User: The target is a DUF4265 domain-containing protein from Enterococcus.

Target sequence: MLRYENYKLLRVKISCAKLEKNIYRNIAFPMGIKNFEILKILQESIPESIILCYQEEKVIFVCDDIEKSMGRIEGLIDKYWIDGLEYVIEVNEKNKEYNPVLVICKYDTDKNELLKSMESIISSDKKIIIDELADCWMLKKEYCSILLS

Starting antibody Fv, numbered sequentially along each chain (H: heavy, L: light): VH: DVQLQESGPSLVKPSQTLSLTCSVTGDSISFGPWSWIRKFPGNRLEYMGYVAYNGSAYYNPSLKSRISITRDTSKNQYYLDLNSVTTEDTATYYCANGGPFYWGQGTLVTVSA VL: DIVLTQSPATLSVTPGNSVSLSCRASQSVDYLLHWYQQKSHESPRLLIKYGKIRVSGIPSRFRGRGRGTRFRLSINSVETEDFGMYFCQQSLFLPITFGGGTKLEIK

Predicted complex (target, then binder):
Amino acid sequence: MLRYENYKLLRVKISCAKLEKNIYRNIAFPMGIKNFEILKILQESIPESIILCYQEEKVIFVCDDIEKSMGRIEGLIDKYWIDGLEYVIEVNEKNKEYNPVLVICKYDTDKNELLKSMESIISSDKKIIIDELADCWMLKKEYCSILLS
Amino acid sequence: DVQLQESGPSLVKPSQTLSLTCSVTGDSISFGPWSWIRKFPGNRLEYMGYVAYNGSAYYNPSLKSRISITRDTSKNQYYLDLNSVTTEDTATYYCANGGPFYWGQGTLVTVSA
Amino acid sequence: DIVLTQSPATLSVTPGNSVSLSCRASQSVDYLLHWYQQKSHESPRLLIKYGKIRVSGIPSRFRGRGRGTRFRLSINSVETEDFGMYFCQQSLFLPITFGGGTKLEIK
């Protein structure tokens, strides 16, 4: 059974000293964590890069009841982050004020299970459009607990 | 909500410096970038550059060393200086935040002898 | 610089009909493409960000599609308030670039 948590997503523009072009990295974390704290963690994960700016999005994290942690930590990125996917959820209905909902989930989340979960929230008269938008890095659960304390 | 308002002269003579101010107001300020964009007669838009939260700047190579974008955090303002203007710099100048952008109202600057 | 080619340059439509505006990038801009509306004597108004995300307050008749090099903005059942200029803009590469625009006008 899937659960829903309020998350924040930062679309971060970074400059890599070894590359001649800018890179965008989307990072996601629980709503209660301060941007300053998460940007410090991001900087530790990409020590040769310069964070130029970011934009914030409100998103919903859809997850299983228990998030599985991998055994050993390999490298600076895998220490803090797991791979996720961002989806745009839209209800196809006559409504001039119906805003899309942004949803993130683990990279290996079953898309059919995700769709089914979203349909259970929406009444049967409505059609849901679900589109994959981008990859993101999601903060590992063990660090979420530490930063929220 | 963040709001952007351009101010400065509407008429500048060739060879002078065009100087504009963007005043930022609202309950919160997004974390950069703070940009200048201009729209030429004929509806062509040109991105001029930005200043980032840390004070660093990017300038469109098309403007080379003519452009400077700076900020004053104590006044909640950022600035455009465009040197050695010609009639080709006649345009509506916008300050903008983000990217995708939220735009100010724009100010028409005419460069004329 | 990334060239964004918008077509058609002008689109004449009777209110109530649906239209689709095109933006083609000279190379992939991934999902980093945005749509603006600009009416006479107004500043541009952000409609769609990141190819598909309608901004709060924008009517649901506006929809964005696409990724990579080909993007579309559709307007279902055009209303009289929708007439004006439409621009696409990419934000992946510096300098940031804009399309030449599509004028949506009454038939």

Reply: Every structure and binding effect described here comes from computation, not from experiment.

User: H:Phe31, in CDR-H1, rests against the target's Tyr54. What does H:Phe31→Ile do?

Reply: Predicted binding is essentially unchanged, so the parent sequence stays. Isoleucine only grazes Tyr54, while L:Arg63 switches its salt bridge from target Glu90 to Asp131. Full aromatic packing here seems dispensable.

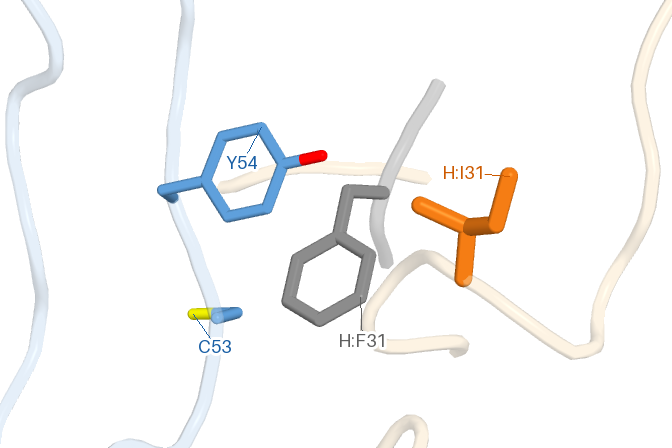
H:Phe31→Ile beside target Cys53 and Tyr54, with the old side chain gray, the new one orange and target residues blue. Here and below, any dashes link polar atoms that lie close in one sampled model; a bond that most other predictions lack is treated as absent in the text.

User: And H:Pro100→Leu? This CDR-H3 proline has no stable contact with the target.

Reply: That is predicted to weaken binding, and proline is retained. Leucine finds no lasting partner either, although H:Phe101 now meets target Gln55 and L:Arg63 pairs with target Asp131. These contacts don't explain the loss; proline may help shape the loop.

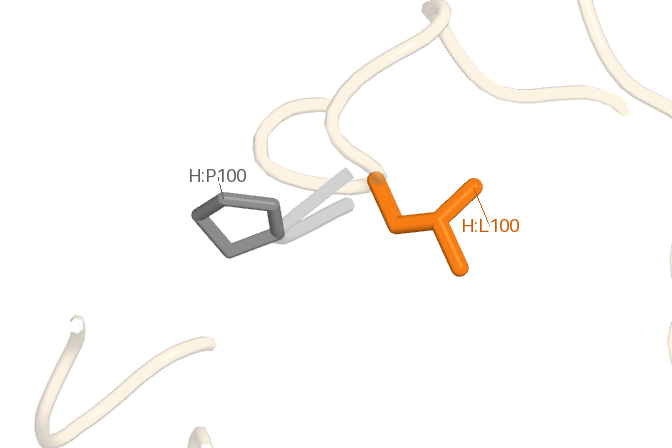
H:Pro100→Leu, with the old binder overlaid on the new pose.

User: The framework residue L:Lys49 forms a salt bridge with target Glu57. How does L:Lys49→His fare?

Reply: It is predicted to diminish binding sharply and is dropped. Histidine hydrogen-bonds to Glu57, and new contacts appear elsewhere with target Gln55, Lys96 and Lys21. Histidine is shorter and mostly neutral, so the lost charge pairing probably outweighs those gains.

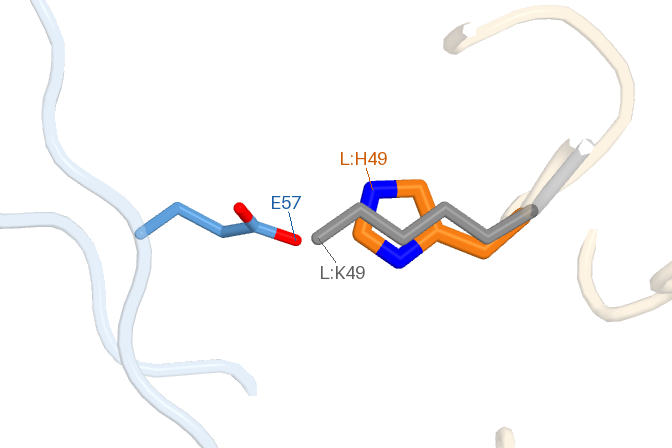
L:Lys49→His next to target Glu57.

User: What about L:Lys49→Asp, at that same salt bridge?

Reply: This too is predicted to weaken binding greatly, and no reliable bound arrangement emerges. Aspartate would likely repel Glu57. Both variants point to a need for positive charge here, and lysine stays.

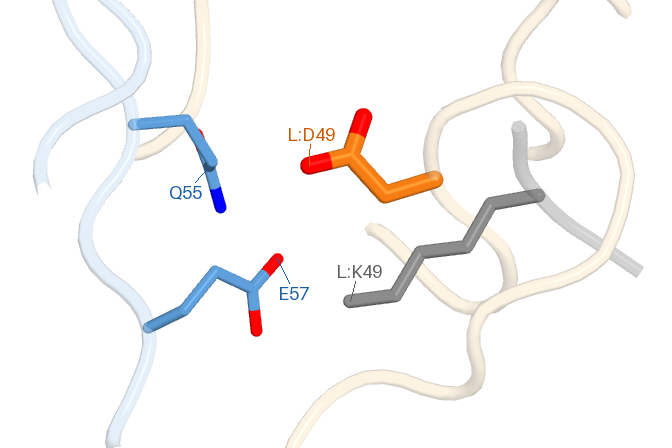
L:Lys49→Asp with target Gln55 and Glu57.

User: In CDR-L3, the backbone of L:Ser91 hydrogen-bonds to target Tyr24. What happens with L:Ser91→Ile?

Reply: The substitution is predicted to strengthen binding and enters the parent sequence. Isoleucine lies against Tyr24, and its backbone now bonds to target Asn22. Elsewhere, L:Lys52 gains contact with target Leu133 and L:Arg63 with Ile129 and Asp131, while L:Ser56 loses its hydrogen bond to target Asn99. Covering the tyrosine ring with a nonpolar side chain plausibly supplies the benefit.

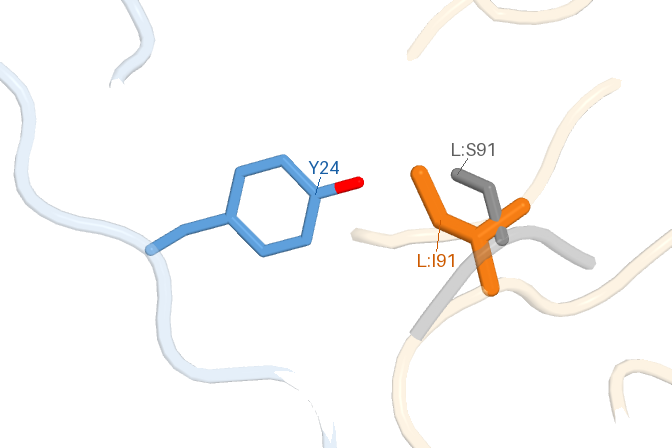
L:Ser91→Ile beside target Tyr24.

User: Consider L:Tyr31→Asp/L:Phe93→Trp. The tyrosine hydrogen-bonds to target Asn26 and leans on Leu133 and Ala134; the phenylalanine just brushes target Lys21.

Reply: Together they are predicted to diminish binding severely, so neither is kept. The complex is too uncertain to assign new contacts. Replacing a well-packed ring with a short acid is the likelier cause, but this variant doesn't separate the substitutions.

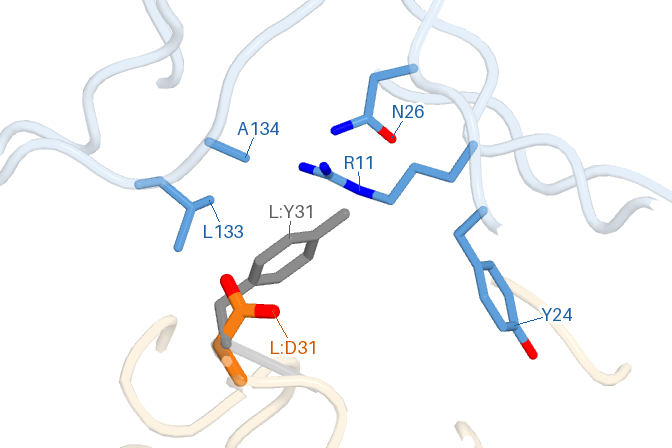
L:Tyr31→Asp among target Arg11, Tyr24, Asn26, Leu133 and Ala134.

User: L:Ile53, in CDR-L2, sits against target Val88, Leu102 and Leu133. What comes of L:Ile53→Glu?

Reply: Binding is predicted to weaken drastically, and isoleucine remains. The antibody cannot be placed with confidence. Those target residues form a hydrophobic patch, where burying a carboxylate is probably costly.

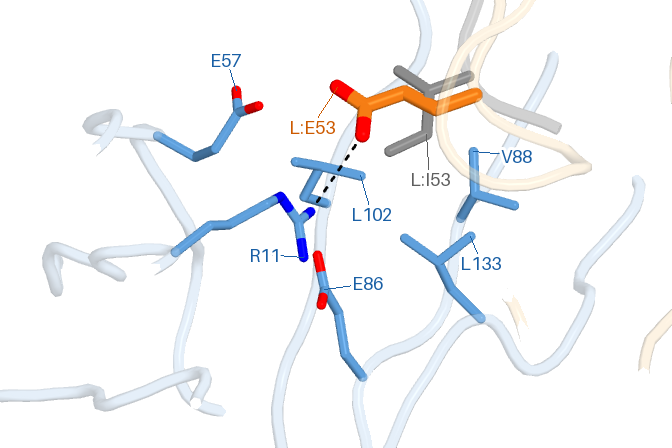
L:Ile53→Glu with surrounding target residues, including Val88, Leu102 and Leu133.

User: How about L:Arg54→Leu/L:Ser56→Gly? The arginine forms a salt bridge with target Glu90, bonds to the Tyr98 backbone and touches Pro100. The serine only skims target Asn99.

Reply: The pair is predicted to diminish binding and is set aside. Leucine keeps only the Pro100 contact, glycine has no steady partner, and L:Arg63 lets go of target Ile129 and Asp131. Losing arginine's polar interactions is a reasonable explanation, though glycine's flexibility could contribute.

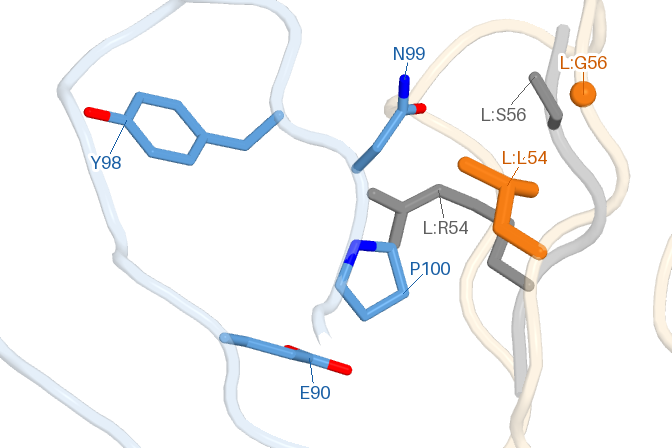
L:Arg54→Leu/L:Ser56→Gly near target Glu90, Tyr98, Asn99 and Pro100.

User: H:Ser56, in CDR-H2, makes no consistent target contact. Does H:Ser56→Thr matter?

Reply: It leaves predicted binding about level and isn't adopted. Threonine lightly touches target Leu52, and H:Tyr53 adds packing against target Ile51 and Cys53, apparently to little effect.

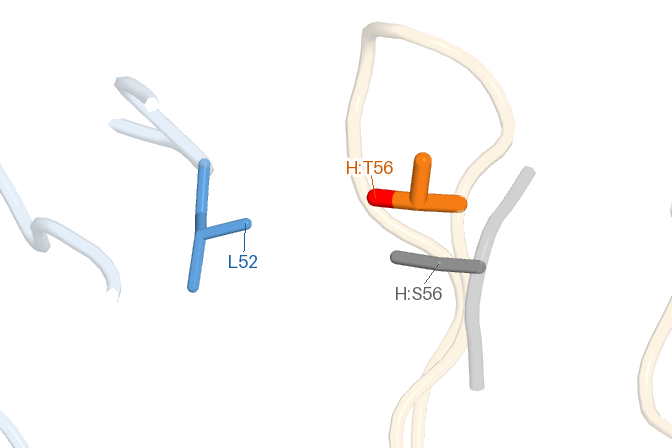
H:Ser56→Thr beside target Leu52.

User: What of H:Gly32→Ser, where glycine has a glancing contact with target Cys53?

Reply: No appreciable change is predicted, so glycine stays. Serine makes no persistent contact, suggesting that the light touch on Cys53 contributes little.

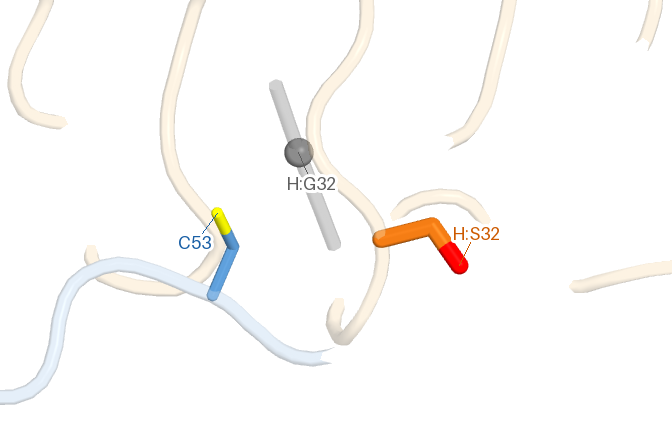
H:Gly32→Ser near target Cys53.

User: Next is H:Trp34→Arg/H:Tyr58→His. Neither original residue steadily engages the target.

Reply: This variant is predicted to boost binding and becomes the parent sequence. H:His58 settles against target Leu52, while H:Arg34 has no regular target partner. H:Phe31 also gains a backbone-to-backbone hydrogen bond with target Tyr54. The heavy-chain loops may sit better along that target strand, but neither substitution can be credited alone.

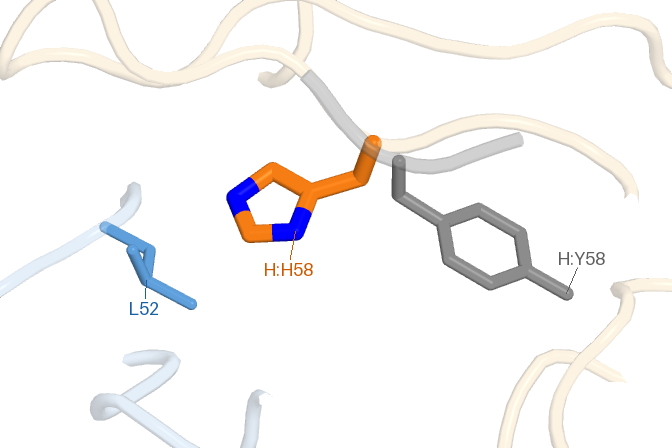
H:Tyr58→His next to target Leu52.

User: L:Ile96, in CDR-L3, also lacks a stable target contact. What does L:Ile96→Pro give?

Reply: Much the same predicted binding, and the parent sequence is unchanged. Proline doesn't engage the target either. H:Tyr53 picks up packing with target Leu52 and Cys53, again without evident benefit.

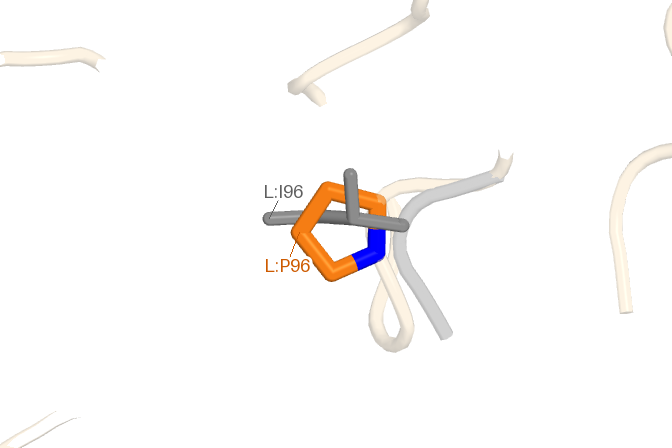
A close-up of L:Ile96→Pro.

User: H:Tyr53 itself shares a backbone-to-backbone hydrogen bond with target Leu52. What about H:Tyr53→Phe?

Reply: Binding is predicted to hold steady, so tyrosine is kept. Phenylalanine preserves the bond and nestles against Leu52 and Cys53. A backbone interaction doesn't need the tyrosine hydroxyl, which may explain the tolerance.

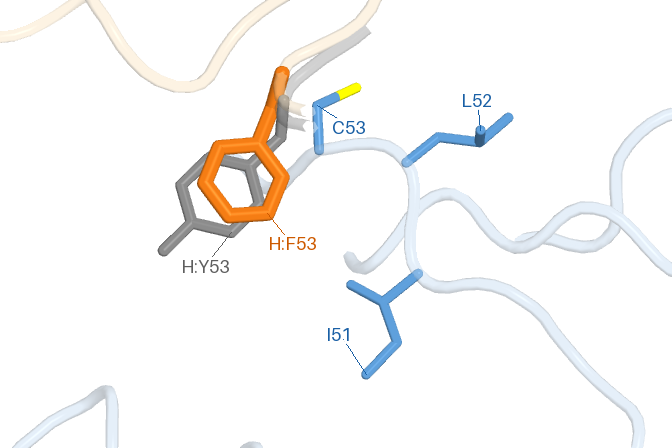
H:Tyr53→Phe alongside target Ile51, Leu52 and Cys53.

User: L:Lys52 lies against target Asp131 and hydrogen-bonds to the Glu132 backbone. How does L:Lys52→Tyr do?

Reply: Tyrosine is predicted to weaken binding substantially and isn't carried forward. Its ring contacts target Val88, Asp131 and Leu133, but the Glu132 bond disappears. Across the interface, H:Phe31 loses its hold on target Tyr54 and H:Ala52 on Leu52, although H:Tyr53 gains contact with target Cys53. A flexible, positive side chain probably suits this acidic stretch, whereas a bulky ring may shift the whole antibody.

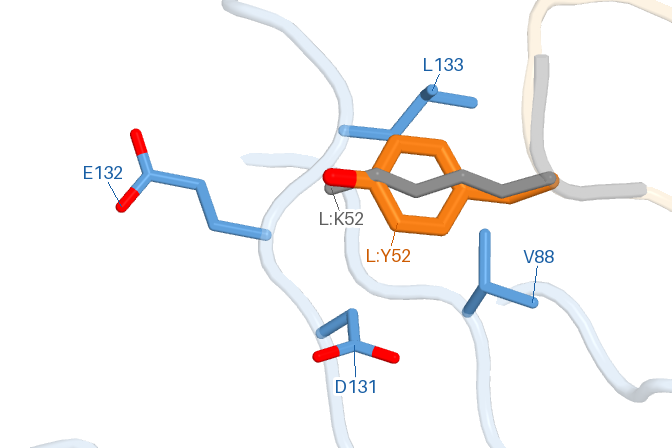
L:Lys52→Tyr among target Val88, Asp131, Glu132 and Leu133.

User: L:Leu94, in CDR-L3, touches target Glu20 and Lys21 and has a backbone-to-backbone hydrogen bond with Glu20. What follows from L:Leu94→Asp?

Reply: It is predicted to strengthen binding and joins the parent sequence. Aspartate trades those contacts for a salt bridge with target Lys13 and a hydrogen bond to Asn22, while L:Phe93 stops packing against target Lys21. A matched charge seems to suit this polar surface better than leucine does.

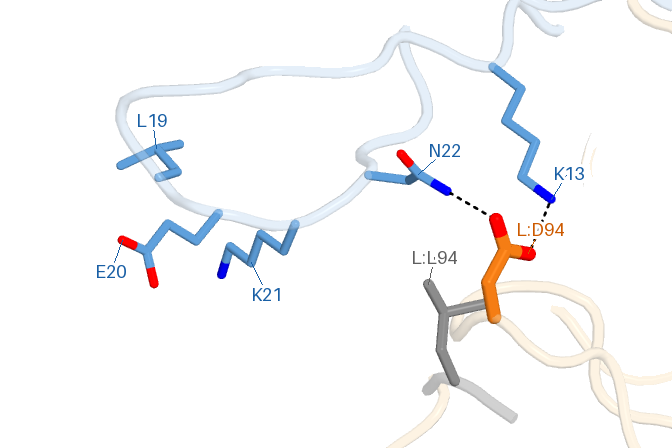
L:Leu94→Asp with target Lys13, Glu20, Lys21 and Asn22.

User: Which design is best overall?

Reply: The one carrying H:Trp34→Arg/H:Tyr58→His/L:Ser91→Ile/L:Leu94→Asp. Together these are predicted to boost binding greatly over the start, with a confidently modelled interface.

Its sequence: VH: DVQLQESGPSLVKPSQTLSLTCSVTGDSISFGPRSWIRKFPGNRLEYMGYVAYNGSAHYNPSLKSRISITRDTSKNQYYLDLNSVTTEDTATYYCANGGPFYWGQGTLVTVSA VL: DIVLTQSPATLSVTPGNSVSLSCRASQSVDYLLHWYQQKSHESPRLLIKYGKIRVSGIPSRFRGRGRGTRFRLSINSVETEDFGMYFCQQILFDPITFGGGTKLEIK

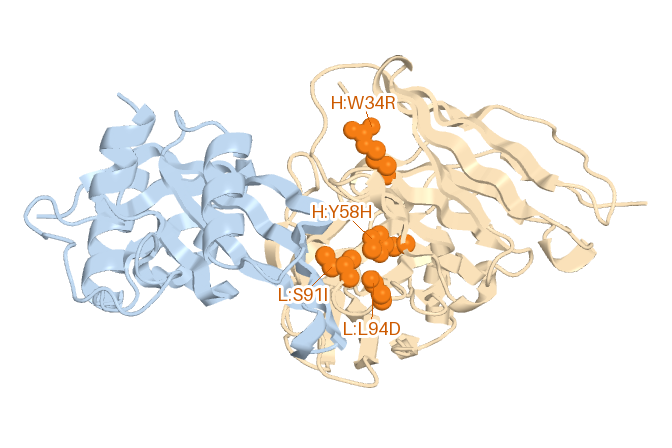
The whole final complex, with the target pale blue, the binder pale orange and side chains that differ from the start as orange spheres.

User: What does this target want from a binder?

Reply: The predictions favor an interface carried mainly by the light chain, with charges matched to the target. That means lysine at L:49 for target Glu57, lysine at L:52 for the Glu132 backbone, and aspartate at L:94 for Lys13 and Asn22. They also favor nonpolar side chains such as isoleucine at L:53, against target Val88, Leu102 and Leu133, and at L:91, against Tyr24. L:Tyr31 and L:Arg54 look worth preserving, though that evidence comes from paired substitutions.

The heavy chain follows the target strand from Leu52 to Gln55 and tolerates modest changes at H:31, H:32, H:53 and H:56. The predictions prefer proline to leucine at H:100, and favor H:Arg34 with H:His58 as a pair, although none of these is a main contact in the final complex.

They argue against removing or reversing the charge at L:49, putting an acid into the hydrophobic patch at L:53, or placing a bulky ring at L:52. Extra contacts alone are a poor guide, since several variants gain some with no improvement in predicted binding.